# Substitutions in a minibinder against bacterial guanylate kinase

Target, bacterial guanylate kinase: MERSKGAILVLSGPSGSGKSSLCKTLFKEIKNAYFSVSTTTRTPREGEIEGKHYHFVSKEKFLEGIEENFFLEWAEVHGNYYGTSKESVESALAQGKLVVFDIDIQGHRNIKESYPELTTSVFITTPTQQELRERLVLRGTDDKETIDLRVMHAYTEMKHIKEFDFVIVNRDLKESEKLLLSIARAALSKRILYDVESLVARWKSKETPKTPNSQ

Starting minibinder: ELRRRLRRALERLGVEDPDELVEGAAAYLEARDPDPSDDEIFDFLFRLFSDDEDPFDDPYAYGRFRARYEARR

The two are predicted to dock like this:
Amino acid sequence: MERSKGAILVLSGPSGSGKSSLCKTLFKEIKNAYFSVSTTTRTPREGEIEGKHYHFVSKEKFLEGIEENFFLEWAEVHGNYYGTSKESVESALAQGKLVVFDIDIQGHRNIKESYPELTTSVFITTPTQQELRERLVLRGTDDKETIDLRVMHAYTEMKHIKEFDFVIVNRDLKESEKLLLSIARAALSKRILYDVESLVARWKSKETPKTPNSQ
Amino acid sequence: ELRRRLRRALERLGVEDPDELVEGAAAYLEARDPDPSDDEIFDFLFRLFSDDEDPFDDPYAYGRFRARYEARR
Repeated sequence: MERSKGAILVLSGPSGSGKSSLCKTLFKEIKNAYFSVSTTTRTPREGEIEGKHYHFVSKEKFLEGIEENFFLEWAEVHGNYYGTSKESVESALAQGKLVVFDIDIQGHRNIKESYPELTTSVFITTPTQQELRERLVLRGTDDKETIDLRVMHAYTEMKHIKEFDFVIVNRDLKESEKLLLSIARAALSKRILYDVESLVARWKSKETPKTPNSQ
Repeated sequence: ELRRRLRRALERLGVEDPDELVEGAAAYLEARDPDPSDDEIFDFLFRLFSDDEDPFDDPYAYGRFRARYEARR
């Protein structure tokens, strides 16, 4: 396979929709899937590793990055800065990776605006509001009033479903896993990810790759 | 007052037509903390919007949520 770029996959959807379980399966089955590593000015905690948990930088370096529009998104939290660098995402894309974002509606808009041709987005939900409620009850971590509020918030998220490229109605986890994997693999096959001129030239010469891209 | 503060916070977070959520959140807070600070409102919304059992253990998640809150949309 003569793919020259990676792709972006955005996952969004209400709390309780099964998104976390689907994401776990995605990373198990798609070997070149990559979760974006954030940049922070906070000093590392014990056990945190540069390039794995965060990119740790000075406040001065971070502020320079803000001025240079280096970040897709950034925030100040209790005197420390956190951000998602364009460079981090673009490095992973250059390596042919599937860069996965598990983010909310606004995060989806930001990514789609920044990378419209490379981004495939999936909204993951339950068949009904009642089924979402039942899953939150079964999770057992919230009282009834909190569950009511989460369900209300889920409705505000559902209003934005039309902004996404794909929808997974998670009725059966196994079927939803198959759908997500199919979408992820399709995202990695988009024409824009290929050096099509090189592909056509090789096709005409009848030369075949010795190690085909099998993911 | 609380409702006005909640509406502003939810609008900053990109919630369209937040009326029902404002009323539900206000009722919840009034029953437990009738005069919450702005930080207490923020922490409540962060927990409400999070998919994690203990969302405060991940400072990146907290920071991303704070950024959306401060974005002043």

All structures and effects described here are predictions from a structural model, plausible but not checked by measurement.

## Step 1: F44I/R47N/R68K

F44I/R47N/R68K was predicted to bind worse than the starting design and was dropped. In the binder's third helix, Phe44 had packed against target Leu149, and the backbone of Arg47 had hydrogen-bonded to target Arg150. Arg68, in the fourth helix, had formed a salt bridge with target Asp104. The variant could not be placed reliably, so the cause remained unclear.

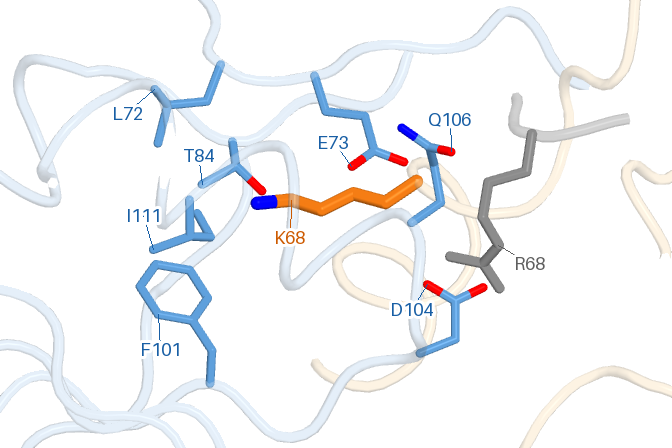
R68K, overlaid on the earlier pose near target Asp104 and Gln106, with the old side chain gray, the new one orange and target residues blue. The close-ups each come from a single predicted structure, whose polar contacts are dashed; the text follows the consensus of the predictions, so the two can differ.

## Step 2: L21R/F49Q/S50T

Predicted affinity decreased with L21R/F49Q/S50T, so the starting design stayed. Binder Leu21, in the second helix, had rested on target Met152 and His153, and binder Phe49 on His153 too. The backbone of binder Ser50 had bonded to target Arg150. Polar replacements for the hydrophobic side chains may have suited this patch poorly, but no dependable pose emerged.

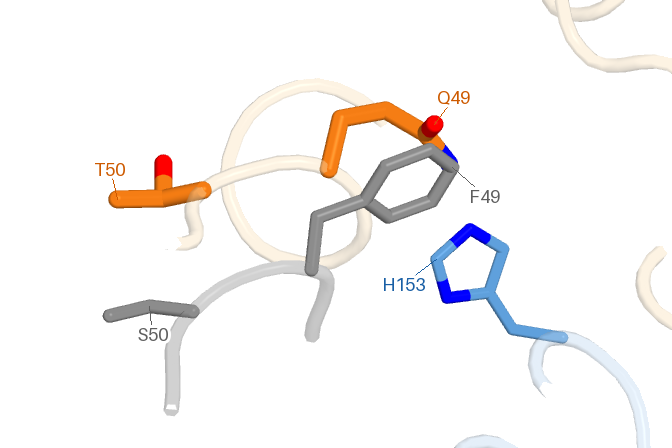
S50T and F49Q, overlaid on the earlier pose, with target His153.

## Step 3: G24A/E53A/R68I

G24A/E53A/R68I was predicted to be tolerated, with no gain, and was not kept. Binder Ala24 packed on target Met152, which glycine had only grazed, and loop residue Ala53 lay against target Arg139 and Thr141. The uncharged Ile68 gave up the salt bridge to target Asp104. The binder also shifted, so gains and losses may have cancelled.

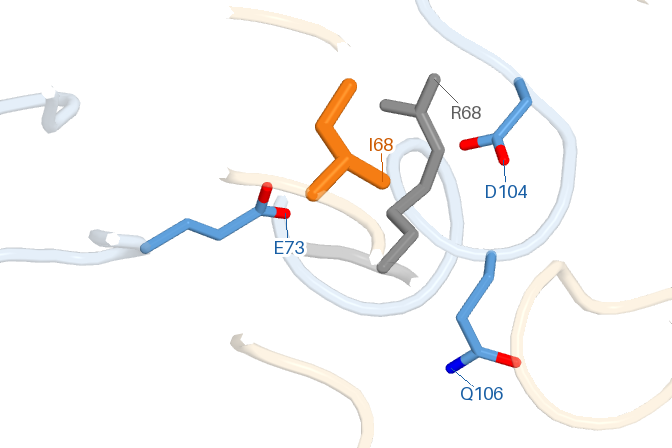
R68I with target Glu73, Asp104 and Gln106.

## Step 4: R4E/P55W

Computed binding stayed level with R4E/P55W, leaving the starting design in place. Binder position 4, in the first helix, had no lasting target contact either way. Unlike proline, Trp55 reached from its loop to target Ser20, Cys23, Lys24, Phe27 and Asp102. However, binder Asp51 lost its hydrogen bond to target Ser15, and binder Pro59 left target Tyr82.

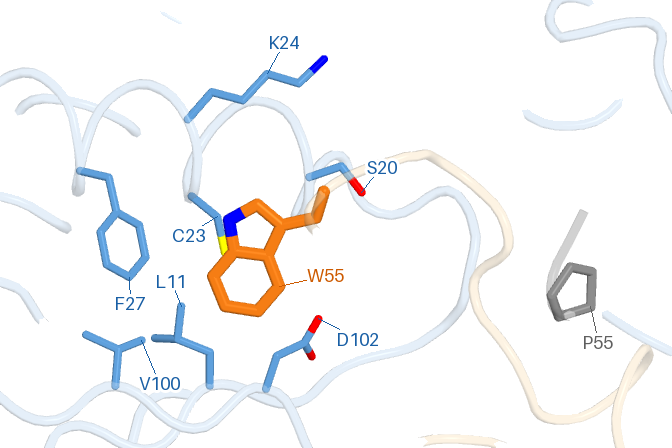
P55W near target Ser20, Cys23, Lys24 and Phe27, with the old binder overlaid on the new pose.

## Step 5: Y60I/A61R

The calculation favored Y60I/A61R, which became the best design so far. In the binder's fourth helix, Tyr60 had packed on target Ser38 and Tyr82 and hydrogen-bonded to Thr84, whereas Ile60 merely brushed Ser38. Arg61 formed a salt bridge with target Asp102, where alanine had made no stable contact. That charge pairing was a plausible source of the gain, though neither substitution was tested alone.

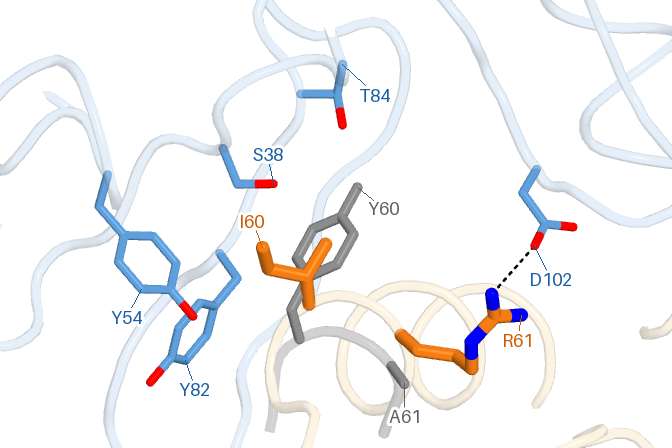
Y60I and A61R with target Ser38, Tyr82, Thr84 and Asp102.

## Step 6: P55W

On its own, P55W left predicted affinity essentially unchanged and was not retained. The binder's tryptophan again met target Ser20 and Cys23, and binder Asp52 gained a hydrogen bond to target Thr141. As in step 4, extra contact here brought no computed benefit.

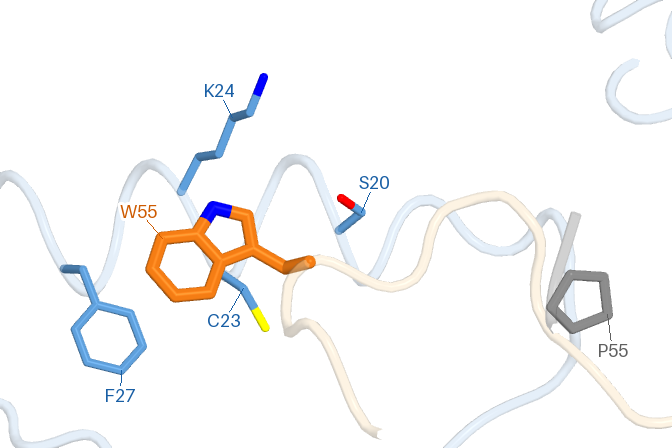
P55W near target Ser20 and Cys23, with the old binder overlaid on the new pose.

## Step 7: E16Q/L21W/Y28H

E16Q/L21W/Y28H was predicted to be damaging and was discarded. Binder Gln16 lost the glutamate's contacts with target Lys159 and His160. Trp21 kept the leucine's partners and added target Leu149, while His28 traded packing on target Glu145 and Leu149 for hydrogen bonds to Asp143 and Thr146. Salt bridges from binder Asp17 to target Lys159 and binder Arg32 to target Glu145 disappeared, suggesting a poorer fit along this target helix.

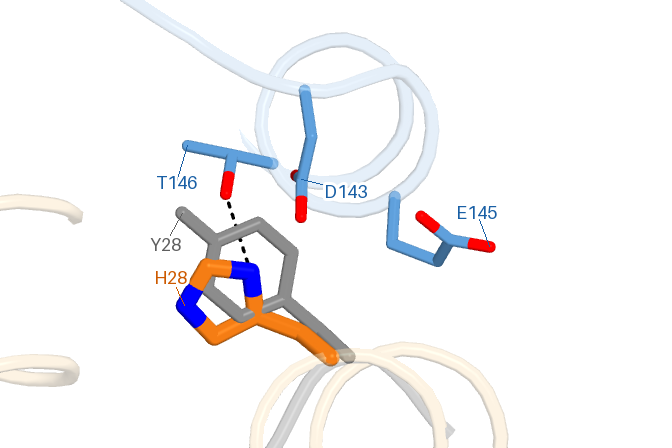
Y28H near target Asp143, Glu145 and Thr146, with the old binder overlaid on the new pose.

## Step 8: L21R/R47K/D52A

Computed binding went down sharply with L21R/R47K/D52A, so the step 5 design stood. Binder Arg47 had bonded to target Arg150 through its backbone, and Asp52 had only skimmed that residue. The variant had no trustworthy pose. Every variant replacing binder Leu21 had fared worse, hinting that leucine suited target Met152 and His153, although other substitutions always accompanied the change.

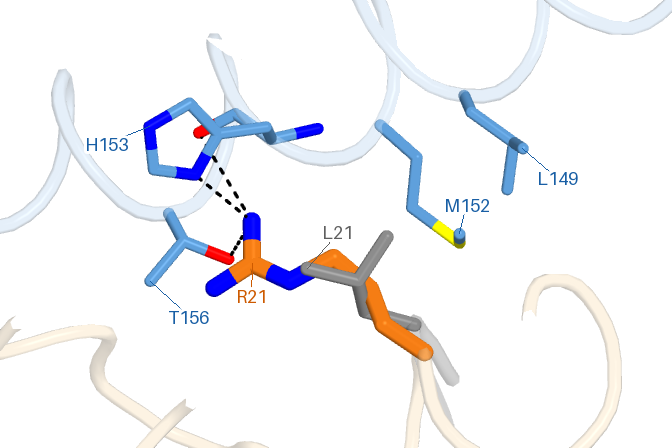
L21R with target Leu149, Met152, His153 and Thr156.

## Step 9: P59V

P59V was predicted to be tolerated but no better, and was set aside. Valine packed on target Tyr82 as the binder's proline had, so either small nonpolar residue seemed adequate. Elsewhere, binder Phe56 gained contact with target Phe35, while binder Arg64 lost its salt bridge to target Glu73.

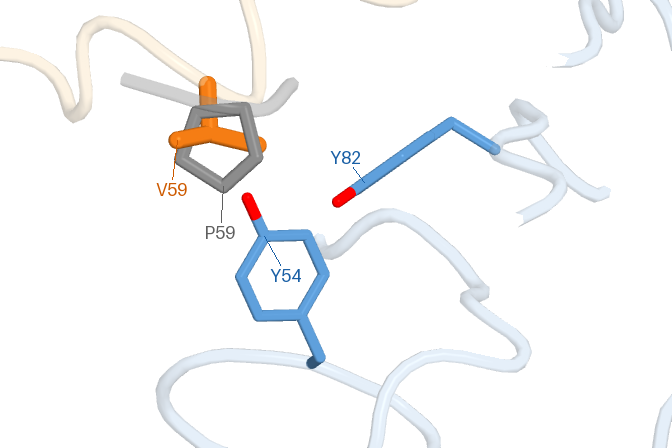
P59V with target Tyr54 and Tyr82.

## Step 10: F49M

Predicted affinity increased with F49M, and it was carried forward. Both side chains packed on target His153 from the binder's third helix, and binder Glu16 lost a backbone hydrogen bond to target Lys159, so the contacts did not explain the gain. Flexible, nonpolar methionine may have fitted the histidine better than a rigid ring did.

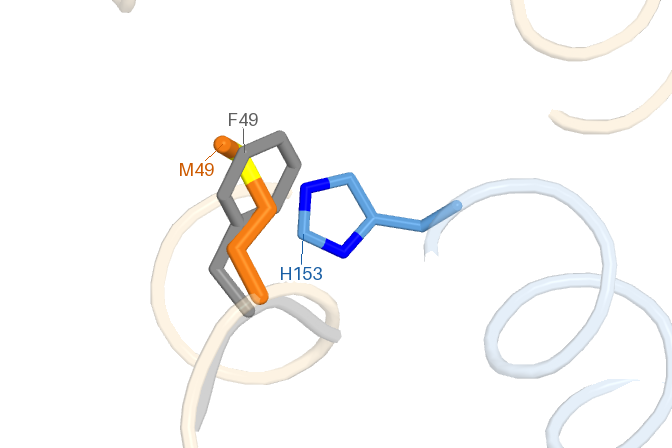
F49M with target His153.

## Step 11: V22A/G24A/E30A

V22A/G24A/E30A was predicted to be advantageous and became the best design so far. Of these positions in the binder's second helix, only 24 engaged the target, its new methyl group packing on Met152. Binder Asp51 also gained a hydrogen bond to the backbone of target Gly16. Alanine generally stabilizes helices, which may have helped. G24A could not take sole credit, having also appeared in the neutral step 3.

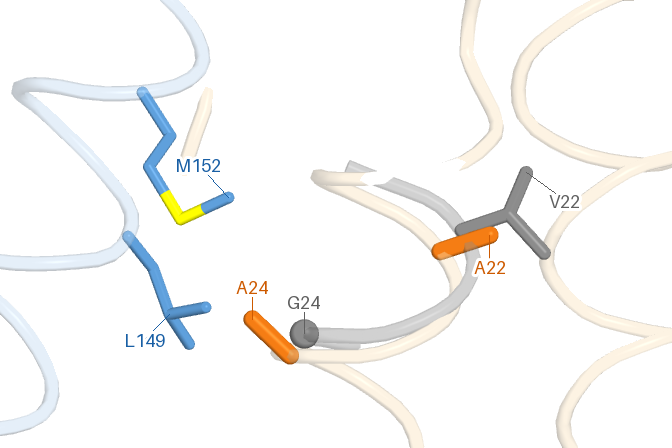
G24A and V22A with target Leu149 and Met152.

## Step 12: P59M/R68I

The calculation disfavored P59M/R68I, and neither substitution was kept. Binder Met59 reached target Val77 as well as Tyr82, but Ile68 lost the arginine's hold on target Asp104 and Gln106. Binder Arg61 paired with Asp104 instead. Losing Arg68 may have been costly, although other changes could have masked that cost in step 3.

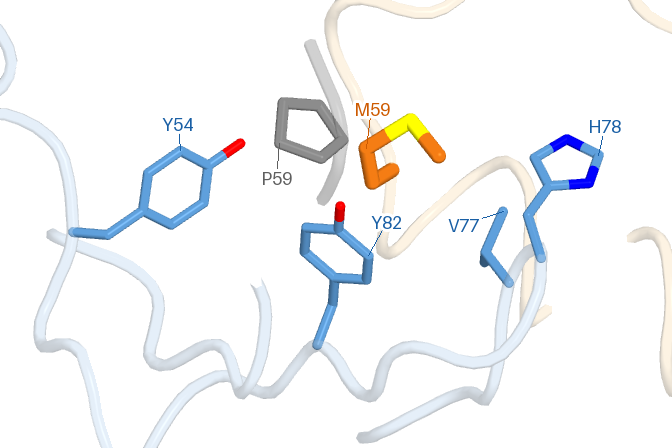
P59M with target Tyr54, Val77, His78 and Tyr82.

## Step 13: M49F/S50Q

With M49F/S50Q, computed binding went down, and the step 11 design remained. The binder's restored phenylalanine still packed on target His153. Gln50 kept its backbone hydrogen bond to target Arg150 but lost the one to Ser15, and binder Asp51 let go of target Gly16. Undoing F49M probably contributed, given step 10, and the larger residue at 50 may have disturbed the adjoining loop.

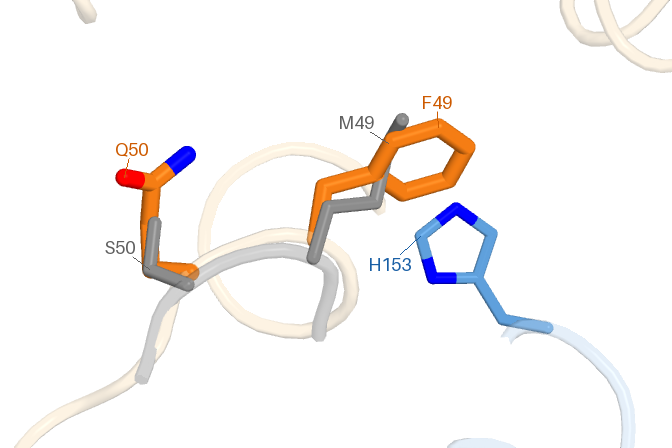
S50Q and M49F with target His153.

## Step 14: G63L/F65R

G63L/F65R was predicted to bind far worse and was rejected. In the binder's fourth helix, Gly63 had lightly touched target Ala75 and Val77, and Phe65 had packed on target Asp104. Leucine may have been too bulky so close to the target strand, but without a credible pose this remained conjecture.

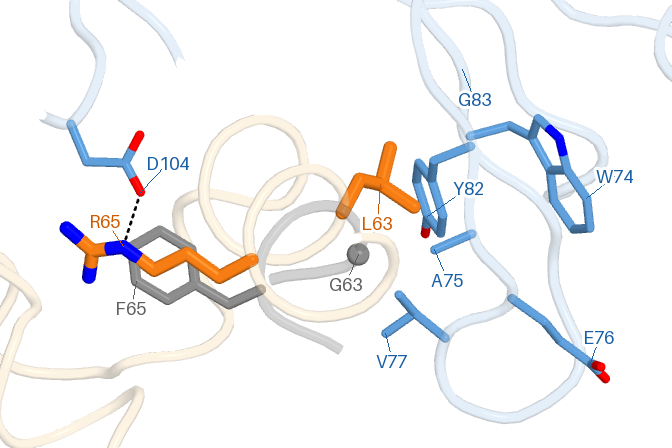
G63L and F65R with target Trp74, Ala75, Val77 and Asp104.

## Step 15: A25I/F56E/R64Q

A25I/F56E/R64Q was predicted to bind better and was adopted. Binder Ile25 packed on target Leu149, which alanine had hardly reached. Loop residue Glu56 formed a salt bridge with target Arg45, where phenylalanine had lacked a steady partner. Gln64 exchanged the arginine's salt bridge to target Glu73 for a hydrogen bond to the backbone of target Trp74. Binder Asp51 also paired with target Arg150. Fuller packing and complementary charges plausibly outweighed the losses, though individual contributions were unresolved.

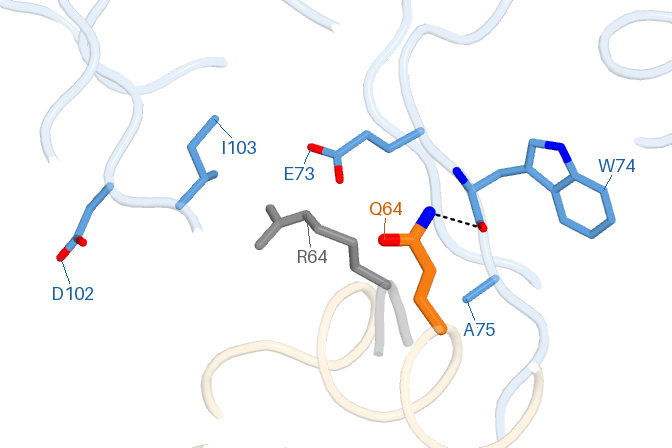
R64Q with target Glu73, Trp74 and Ala75.

## Step 16: R3V

R3V made no appreciable difference to predicted affinity and was left out. Neither side chain made lasting contact with the target from the binder's first helix, consistent with the neutral result.

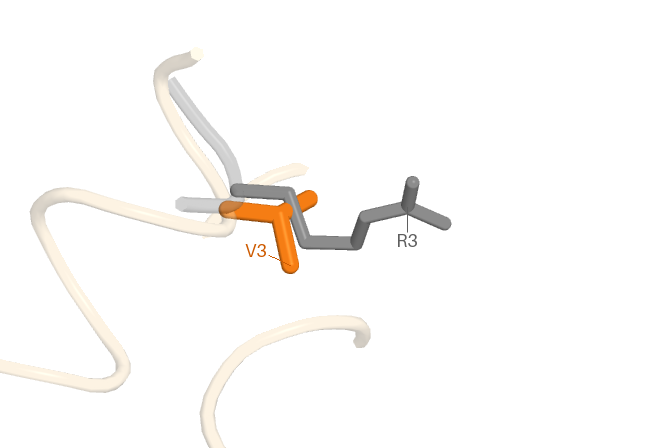
R3V, with no target residue close enough to be drawn.

## The resulting design

The best design overall came from step 15 and carried V22A/G24A/A25I/E30A/F49M/F56E/Y60I/A61R/R64Q. It was predicted to bind far better than the starting design, with a confidently modelled interface.

Final sequence: ELRRRLRRALERLGVEDPDELAEAIAAYLAARDPDPSDDEIFDFLFRLMSDDEDPEDDPIRYGQFRARYEARR

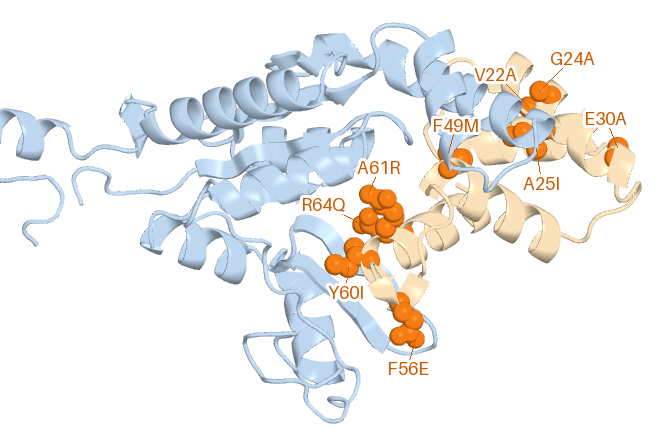
The whole final complex, with the target pale blue, the binder pale orange and side chains differing from the start as orange spheres.

## What the predictions favor for this target

Along the target helix bearing Leu149, Met152 and His153, the predictions favored nonpolar packing from binder Leu21, Ala24, Ile25, Tyr28, Phe44, Leu48 and Met49. Methionine at 49 was the only gain traced to a single substitution. Salt bridges flanked this patch, from binder Asp17 to target Lys159 and from binder Arg32 to target Asp143 and Glu145.

The favored binder loop was acidic, with Asp51, Asp52 and Glu56 meeting target Arg139, Arg150 and Arg45. The fourth helix offered compact nonpolar residues, Pro59 and Ile60, to target Tyr82. Its longer polar side chains made hydrogen bonds, Arg61 to the backbone of target Asp102 and Gln64 to that of Trp74, while Arg68 paired with target Asp104.

The calculation disfavored variants with arginine or tryptophan at binder position 21, glutamine at 49, a larger residue at 50, or G63L/F65R. These changes came in combinations, so each warning is tentative. Tryptophan at 55 and substitutions in the first helix offered no predicted benefit.